# Substitutions at an antibody–acylphosphatase interface

The target is acylphosphatase from Fusobacteriia: MTKKYIVYGRVQGVGFRYFVQELAKKLKFNGRVKNLFDGSVEVVIDSSRHEEILKEIKKGNFFSHVDEIKEIETLETTYEDFKVLY

The starting antibody Fv, with its heavy (H:) and light (L:) chains each numbered sequentially: VH: QVQLVQSGAEVKKPGSSVKVSCKASGGSISDHYTSWVRQAPGQGLEWMGGIIPSYDAANYAQKFQGRVTITADESTSTAYMELSSLRSEDTAVYYCAREATLDIGGVLNDDLGLGIWGQGTTVTVSS VL: QSALTQPASVSASPGQSITISCTGTSSDVGYFNNVSWYQQHPGKAPKLLIFDDSIRPSGVSHRFSGSKSGNTASLTISGLQAEDEADYYCASGPDPFAKVFGTGTKVTVL

Computed backbone of the complex, before any changes:
């Protein structure tokens, strides 16, 4: 099941997209991650373990701080890898 | 474009400390990661640590944990690296380096590698 | 941490192509490495050539290209020129801030 989320906080310019990419390697999920113009980060997760993954995303990396994660929609798209988008 | 200008060469005795400065011009340092990288004579590059000044926190390579302190002064756009308990093996050129900012409609980018480097500061540790 | 492994030296004649490998340890998972490559001439600071495995910054010659497969990244220099004689370093890590540098490769233009 593929879902789109928006992550708010200090999440741009702090290595956060690469932190999520590393989570994708460790937790073995697919999807996309992208910086948005309002300073937030869009994360698309294709997995059966959304709650577990969101708990880890909420922790953030050393320089980041996650304030809020909003679930936006469920998508029909499936992914075969995880990529950072620009 | 941002330029990084480092303090001058230093000659130090074993057991002392050195503090190297890295002044940025042409932009703010506050929201940007500044790295410190050293290179011993005839050797490769070695990452030491870095800082994002607005977060008021630094991270360090495990090898240097406890001996290195990285700080910044946003009012002067200057980052600092202080290395204590110097040994002859600390003889090296010390660089500050920073990601090149890619401004795509106000989106911060943190995946450009170390695109901007200072000129280097030679630190010689001898008795 | 341990350094990434590079060949100590590579040489070729002007106009030829060379490839420099950069190999992580068994603990590195090369799935989404953000590999960068740096050129360093004697007495000068390093210069960024490639980031995010294969992206060239503005102002870097298209003769430089990067690729990655598994736990090995490669820098290719095509149309080798005299000014390409320098030391070359890869850097990698899952965190764009906590980098591990390669052992370095001296390129000699014959």

Every structure and outcome described here comes from computed predictions of the interface, and none from measurement.

## CDR-H2 and CDR-L3

Variant 1. What happens with G to N at position H:50?

Prediction: The variant ranks lower than the starting design, which remains the incumbent, or best design so far. H:G50 only grazes target F63, and with asparagine the complex cannot be modelled with confidence. Glycine has no side chain, so a plausible reading is that the added polar group crowds the space beside the target's ring.

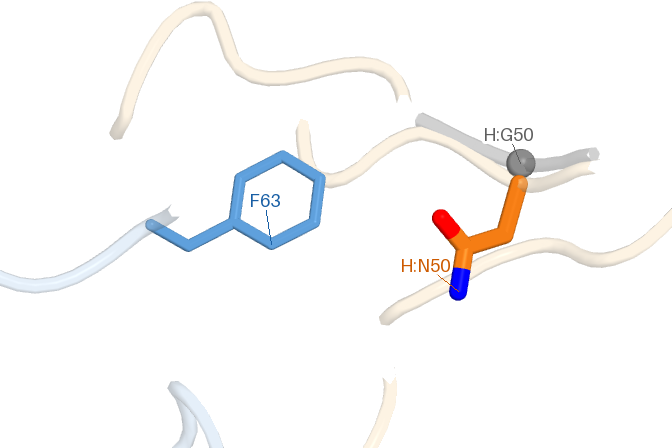
G to N at position H:50 near target F63, laid onto the earlier design's pose, with the old residue gray, the new one orange and the target blue. In every panel, a dashed line is a polar contact in that particular model; the discussion ignores those that don't recur across predictions.

Variant 2. How does F to Y at position L:97 fare?

Prediction: The modelled interaction gets weaker. L:F97 lies against target V14, G15 and F63, a largely nonpolar patch, whereas the tyrosine variant has no reliable pose. Tyrosine adds only a hydroxyl, but burying a hydroxyl without a hydrogen-bond partner is costly, which may be the difficulty here.

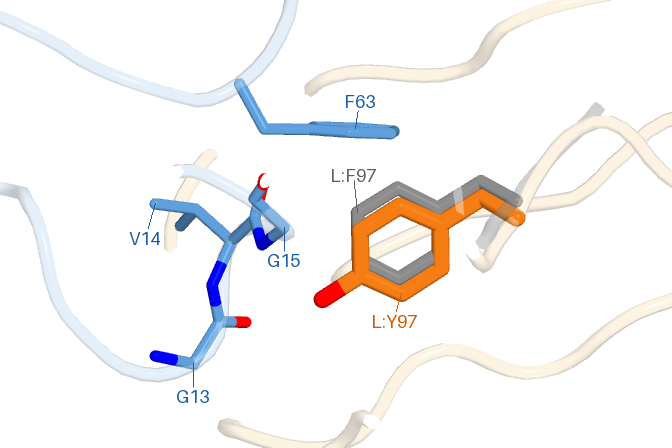
F to Y at position L:97, with target G13, V14, G15 and F63.

Variant 3. What is the effect of P to H at position L:96?

Prediction: It scores below the incumbent. L:P96 rests against target G15 and Y18, and the placement becomes uncertain with histidine. Proline offers a compact nonpolar ring and restrains the backbone, so a larger, polar replacement could spoil both this fit and the presentation of neighbouring L:F97.

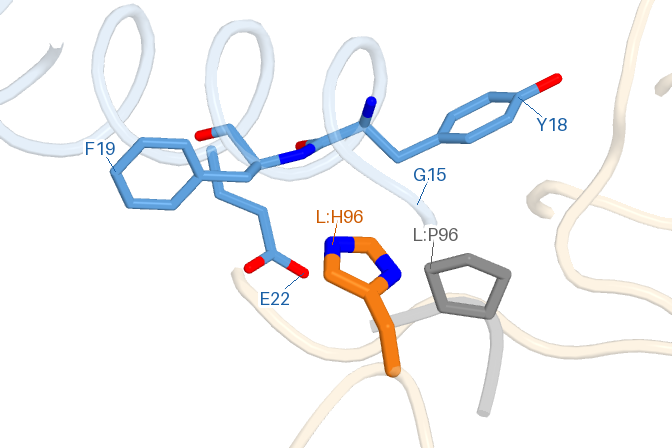
P to H at position L:96, with target G15, Y18, F19 and E22.

## CDR-H3 and the surrounding loops

Variant 4. What follows from combining V to N at position H:107, L to I at position H:108 and F to I at position L:32?

Prediction: The combination ranks lower. In the incumbent, H:V107 contacts target N35 and F37, while H:L108 makes backbone hydrogen bonds with target Q12 and N35 and leans on Q12 and G13. L:F32 meets target K25. The variant yields no dependable structure. Added polarity, branching near the backbone and the loss of a ring could each contribute, and their effects cannot be separated.

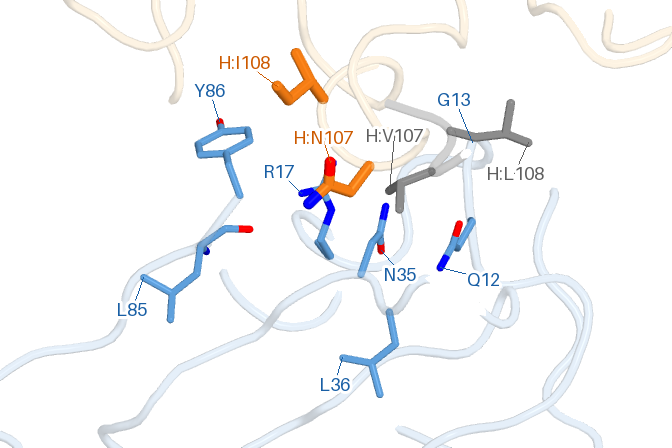
V to N at position H:107 and L to I at position H:108, laid onto the earlier pose near target Q12, G13, R17 and N35.

Variant 5. Where does G to F at position H:105 rank?

Prediction: It ranks lower than the incumbent. H:G105 just brushes target F37, so a new ring might seem able to stack there, yet no convincing pose emerges. The loop may depend on glycine's backbone freedom, or lack room for phenylalanine.

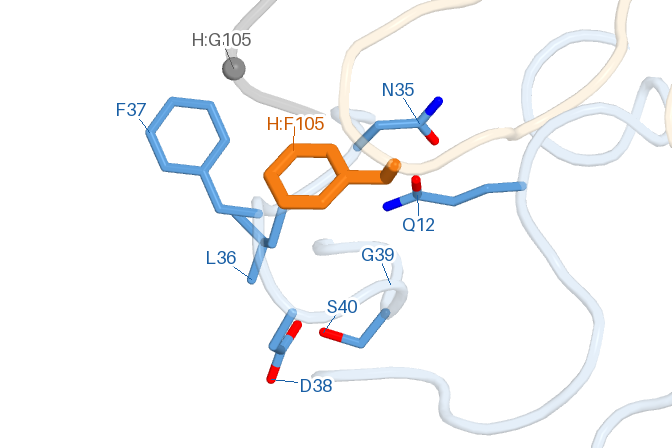
G to F at position H:105, laid onto the earlier pose near target Q12, N35, L36 and F37.

Variant 6. How do Y to L at position H:55, E to T at position H:99 and D to E at position H:103 fare together?

Prediction: The variant scores far above the starting design and becomes the incumbent, carrying all three substitutions forward. H:L55 contacts target R10 and F63 just as tyrosine does, so those contacts need no aromatic ring. Neither H:99 nor H:103 steadily touches the target, before or after.

Elsewhere, H:I104 now meets target Y86, H:V107 reaches target L36, and H:N109 gains a hydrogen bond to target N35. Packing is lost between H:I52 and target V14, and between H:L108 and target Q12 and G13. This suggests that CDR-H3 settles differently, though no single substitution can take the credit.

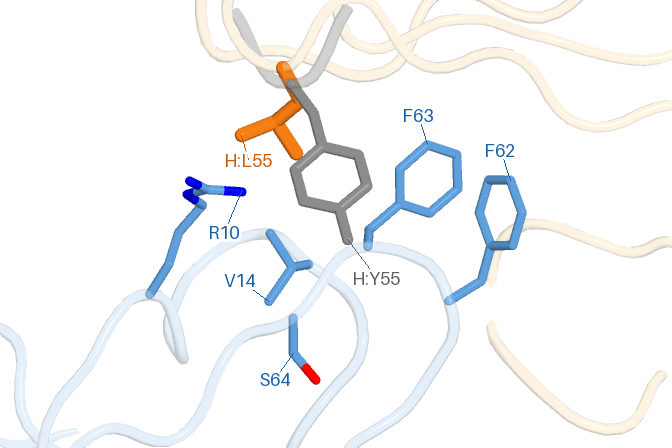
Y to L at position H:55, with target R10, V14, F62, F63 and S64.

## The target's F63 patch and the periphery

Variant 7. What does F to T at position L:97 do?

Prediction: The modelled interaction gets much weaker. The phenyl ring still spans target V14, G15 and F63 in the incumbent, while threonine gives no trustworthy arrangement. It is probably too short and polar to cover that patch. Since tyrosine also ranks lower, the site appears to favor a large, wholly nonpolar side chain.

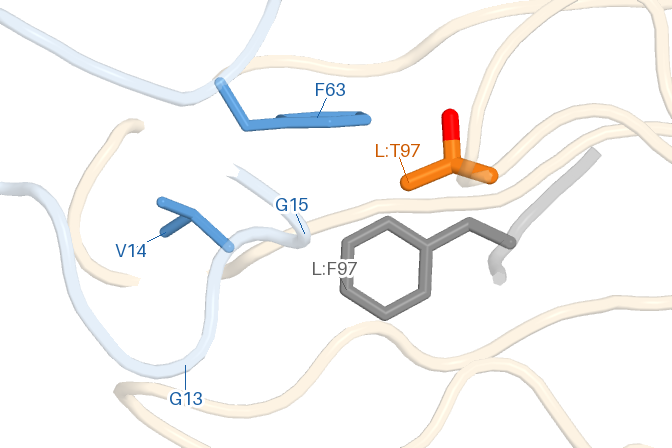
F to T at position L:97, with target G13, V14, G15 and F63.

Variant 8. What comes of pairing I to F at position H:29 with P to L at position L:57?

Prediction: The pair is predicted to be advantageous, and both substitutions enter the incumbent. Neither position has a lasting target contact in either form, although L:N33 now lies against target K25. An indirect effect on loop shape is possible, but the contacts do not establish a cause.

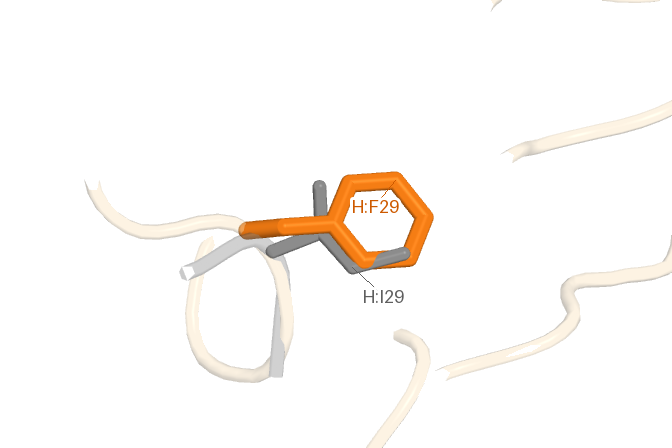
I to F at position H:29, with no target residue near enough to be drawn.

Variant 9. What happens with L to Y at position H:55, A to V at position H:58 and D to H at position H:111?

Prediction: The variant ranks far lower, and its pose is unresolved. In the incumbent, H:L55 contacts target R10 and F63, and H:A58 skims target F62. H:D111 sits against target G13 and G15, hydrogen-bonds to the G15 backbone and forms a salt bridge with target R17, much the role that H:D110 plays in the starting design. Backbone NH groups beside an arginine suit a carboxylate, so histidine is a likely liability, though the other substitutions may contribute.

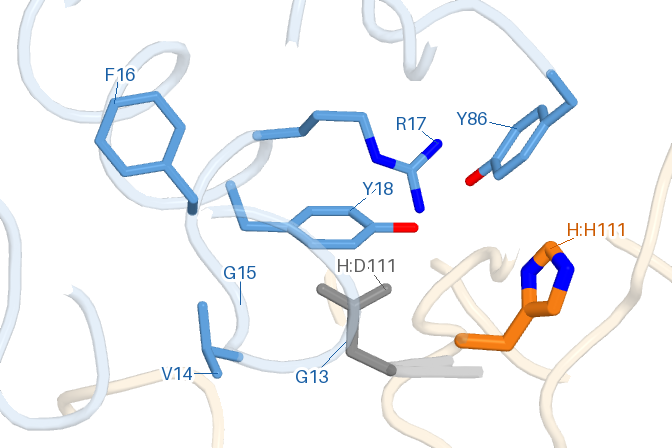
D to H at position H:111, with target G13 through Y18 and Y86.

Variant 10. How does Y to F at position H:33 compare with the incumbent?

Prediction: It scores far below. Both rings contact target F63, so the contacts do not explain the drop. The hydroxyl may help organize the antibody's own loops. Tyrosine is thus preferred here and phenylalanine at L:97, although both touch the same target residue.

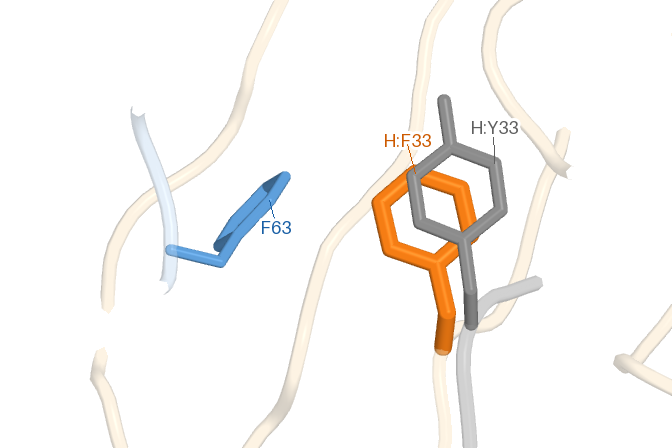
Y to F at position H:33, with target F63.

Variant 11. What is the effect of G to D at position L:30?

Prediction: The substitution is predicted to be tolerated, ranking about level with the incumbent, and is not carried forward. L:G30 has only a glancing contact with target E22, and aspartate has no steady partner on the target. The new charge presumably stays far enough from that glutamate to matter little.

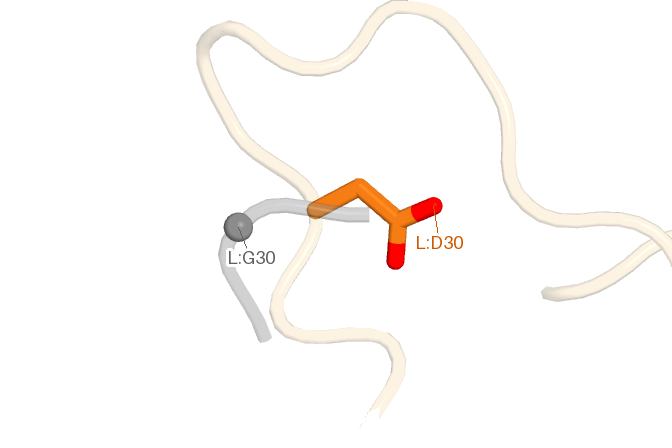
G to D at position L:30, with the old binder laid onto the new pose and no target residue near enough to be drawn.

Variant 12. Where does the combination of A to L at position H:57, V to W at position L:29 and F to G at position L:97 rank?

Prediction: It ranks far lower, with no reliable model of the complex. In the incumbent, H:A57 touches target F63, L:V29 makes no steady target contact, and L:F97 covers target V14, G15 and F63. A penalty for removing that ring would agree with variants 2 and 7, but the added bulk at the other positions could also matter.

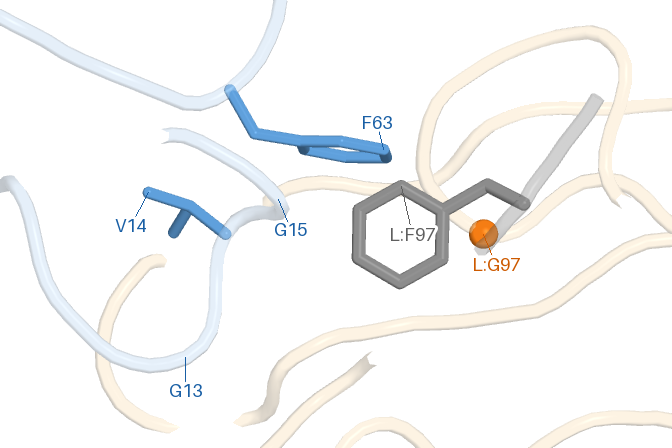
F to G at position L:97, with target G13, V14, G15 and F63.

## The target's G13–G15 loop, the adjoining helix and nearby contacts

Variant 13. What does D to S at position H:110 do?

Prediction: The modelled interaction gets stronger, and this variant becomes the incumbent. Aspartate and serine alike only graze target G13, since H:D111 now occupies the site beside target R17. Elsewhere, L:N33 loses its packing against target K25. These contacts offer no clear reason for the gain, but serine may relieve repulsion between adjacent aspartates by removing a charge that has no partner on the target.

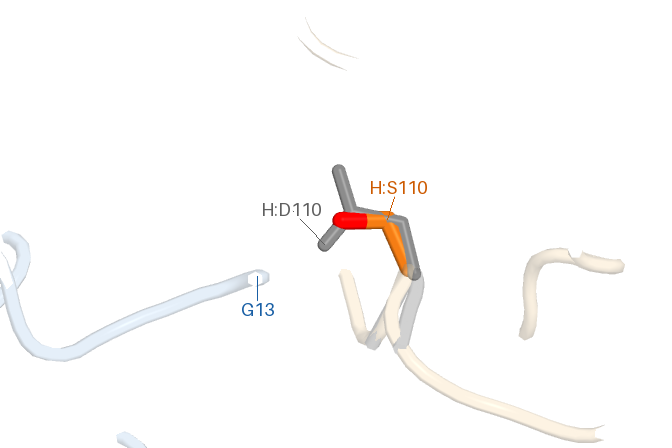
D to S at position H:110, with target G13.

Variant 14. What follows from I to Y at position H:52, P to L at position H:53 and L to Y at position H:55?

Prediction: The set is predicted to be severely damaging. H:Y52 keeps isoleucine's contact with target F63, reaches target V14 and hydrogen-bonds to the backbone of target G13. H:Y55 retains target R10 but trades F63 for V14, and H:53 has no steady target contact in either form. New contacts evidently do not guarantee a higher rank. The larger rings may crowd the patch, or losing proline may unsettle CDR-H2.

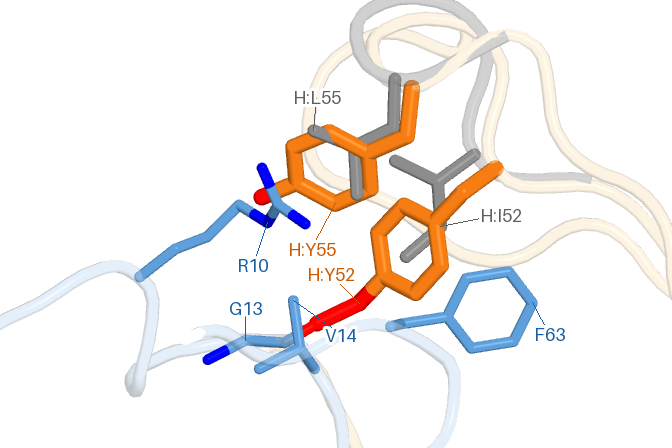
I to Y at position H:52 and L to Y at position H:55, with target R10, G13, V14 and F63.

Variant 15. How does N to R at position L:33 fare?

Prediction: It scores far below the incumbent. L:N33 hydrogen-bonds to target E22 and K25, whereas the arginine variant cannot be placed with confidence. A neutral amide can donate to glutamate and accept from lysine. Arginine might pair with the glutamate, but it is probably too long and brings positive charge close to the lysine.

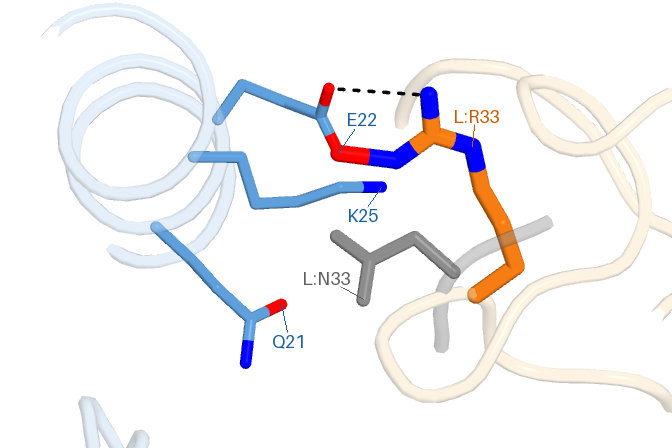
N to R at position L:33, with target Q21, E22 and K25.

Variant 16. What comes of L to N at position H:108 together with D to L at position H:111?

Prediction: The modelled interaction gets much weaker, and no dependable pose is found. H:L108 by now only brushes target Q12 and N35. H:D111, in contrast, nestles against target G13 and G15, hydrogen-bonds to the backbone of V14 and G15, and pairs with R17. Leucine can make none of those polar interactions, so losing aspartate is the likelier cause, though it is not tested alone.

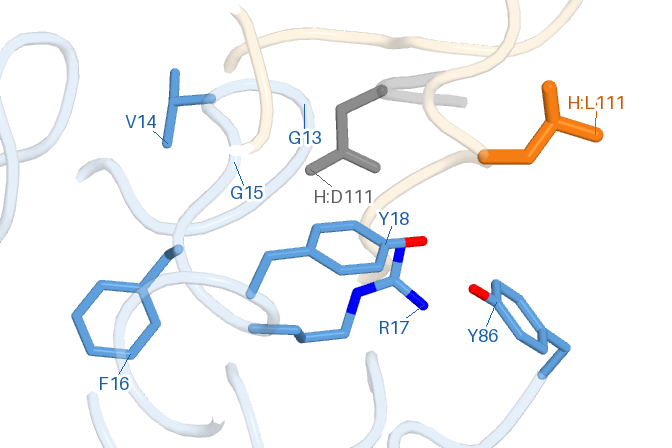
D to L at position H:111, laid onto the earlier pose with target G13 through Y18 and Y86.

Variant 17. What happens with I to K at position H:52, N to D at position H:109 and D to T at position H:111?

Prediction: The variant ranks far lower, and its contacts are uncertain. Lysine puts a charge where H:I52 meets target F63. Aspartate replaces the amide through which H:N109 hydrogen-bonds to target R17 and N35, and threonine removes the H:111 carboxylate from the target's loop and R17. Any of these could hurt, and an acid at H:109 does not rescue this combination.

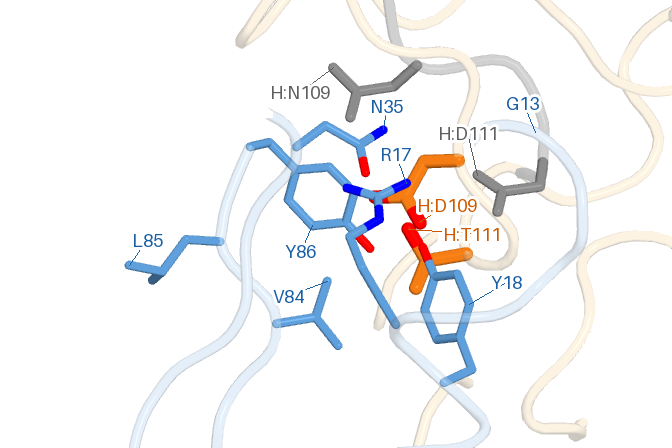
D to T at position H:111 and N to D at position H:109, laid onto the earlier pose near target G13, R17, Y18 and N35.

Variant 18. What is the effect of A to L at position H:57 alone?

Prediction: It is predicted to be highly damaging. The methyl group of H:A57 touches target F63, while leucine leaves the complex without a credible pose. Both are nonpolar, so size is the probable problem. The drop in variant 12, which shares this substitution, therefore cannot be assigned solely to L:97.

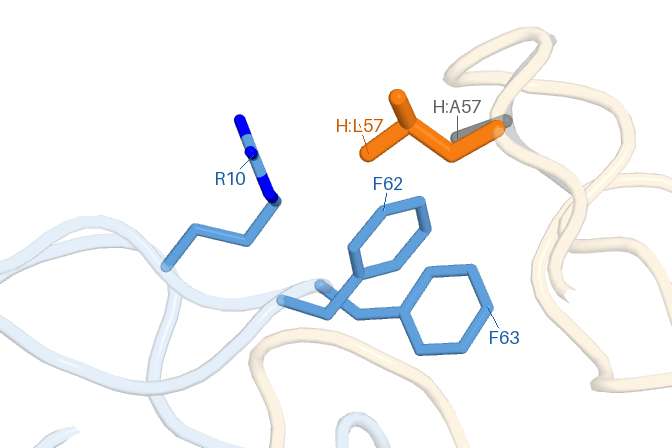
A to L at position H:57, laid onto the earlier pose with target R10, F62 and F63.

## The whole interface

The best design overall is variant 13, which ranks far higher than the start and has a confidently predicted interface. It carries the substitutions of variants 6, 8 and 13, giving H:F29, H:L55, H:T99, H:E103, H:S110 and L:L57.

Its sequence is: VH: QVQLVQSGAEVKKPGSSVKVSCKASGGSFSDHYTSWVRQAPGQGLEWMGGIIPSLDAANYAQKFQGRVTITADESTSTAYMELSSLRSEDTAVYYCARTATLEIGGVLNSDLGLGIWGQGTTVTVSS VL: QSALTQPASVSASPGQSITISCTGTSSDVGYFNNVSWYQQHPGKAPKLLIFDDSIRLSGVSHRFSGSKSGNTASLTISGLQAEDEADYYCASGPDPFAKVFGTGTKVTVL

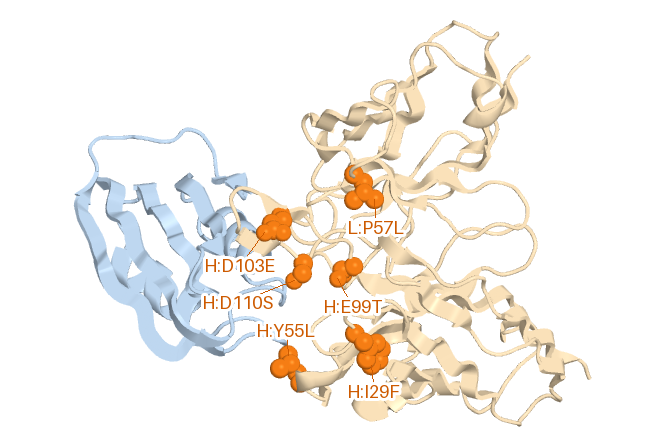
The whole final complex, with the target pale blue, the binder pale orange and the side chains that differ from the start as orange spheres.

The predictions favor a closely fitted, largely nonpolar surround for target F63, formed by H:Y33, H:I52, H:L55, H:A57, H:N59 and L:F97. Single substitutions support tyrosine at H:33, phenylalanine at L:97 and small residues at H:50 and H:57, along with proline at L:96 against target G15 and Y18.

Among polar contacts, they favor an aspartate, here H:D111, between target R17 and the V14–G15 backbone, although that evidence comes from combined substitutions. Beside it, serine is preferred to another acid at H:110. Neutral amides link H:N109 to target R17 and N35, and L:N33 to target E22 and K25. Further packing comes from H:V107 along target N35 to F37, and from H:I104, H:L112, L:F51 and L:I55 around target Y86, which also hydrogen-bonds to L:D52.

The predictions argue against extra bulk beside target F63, a large ring at H:105, a smaller or more polar residue at L:97, arginine at L:33, and removal of the H:33 hydroxyl or the H:111 carboxylate.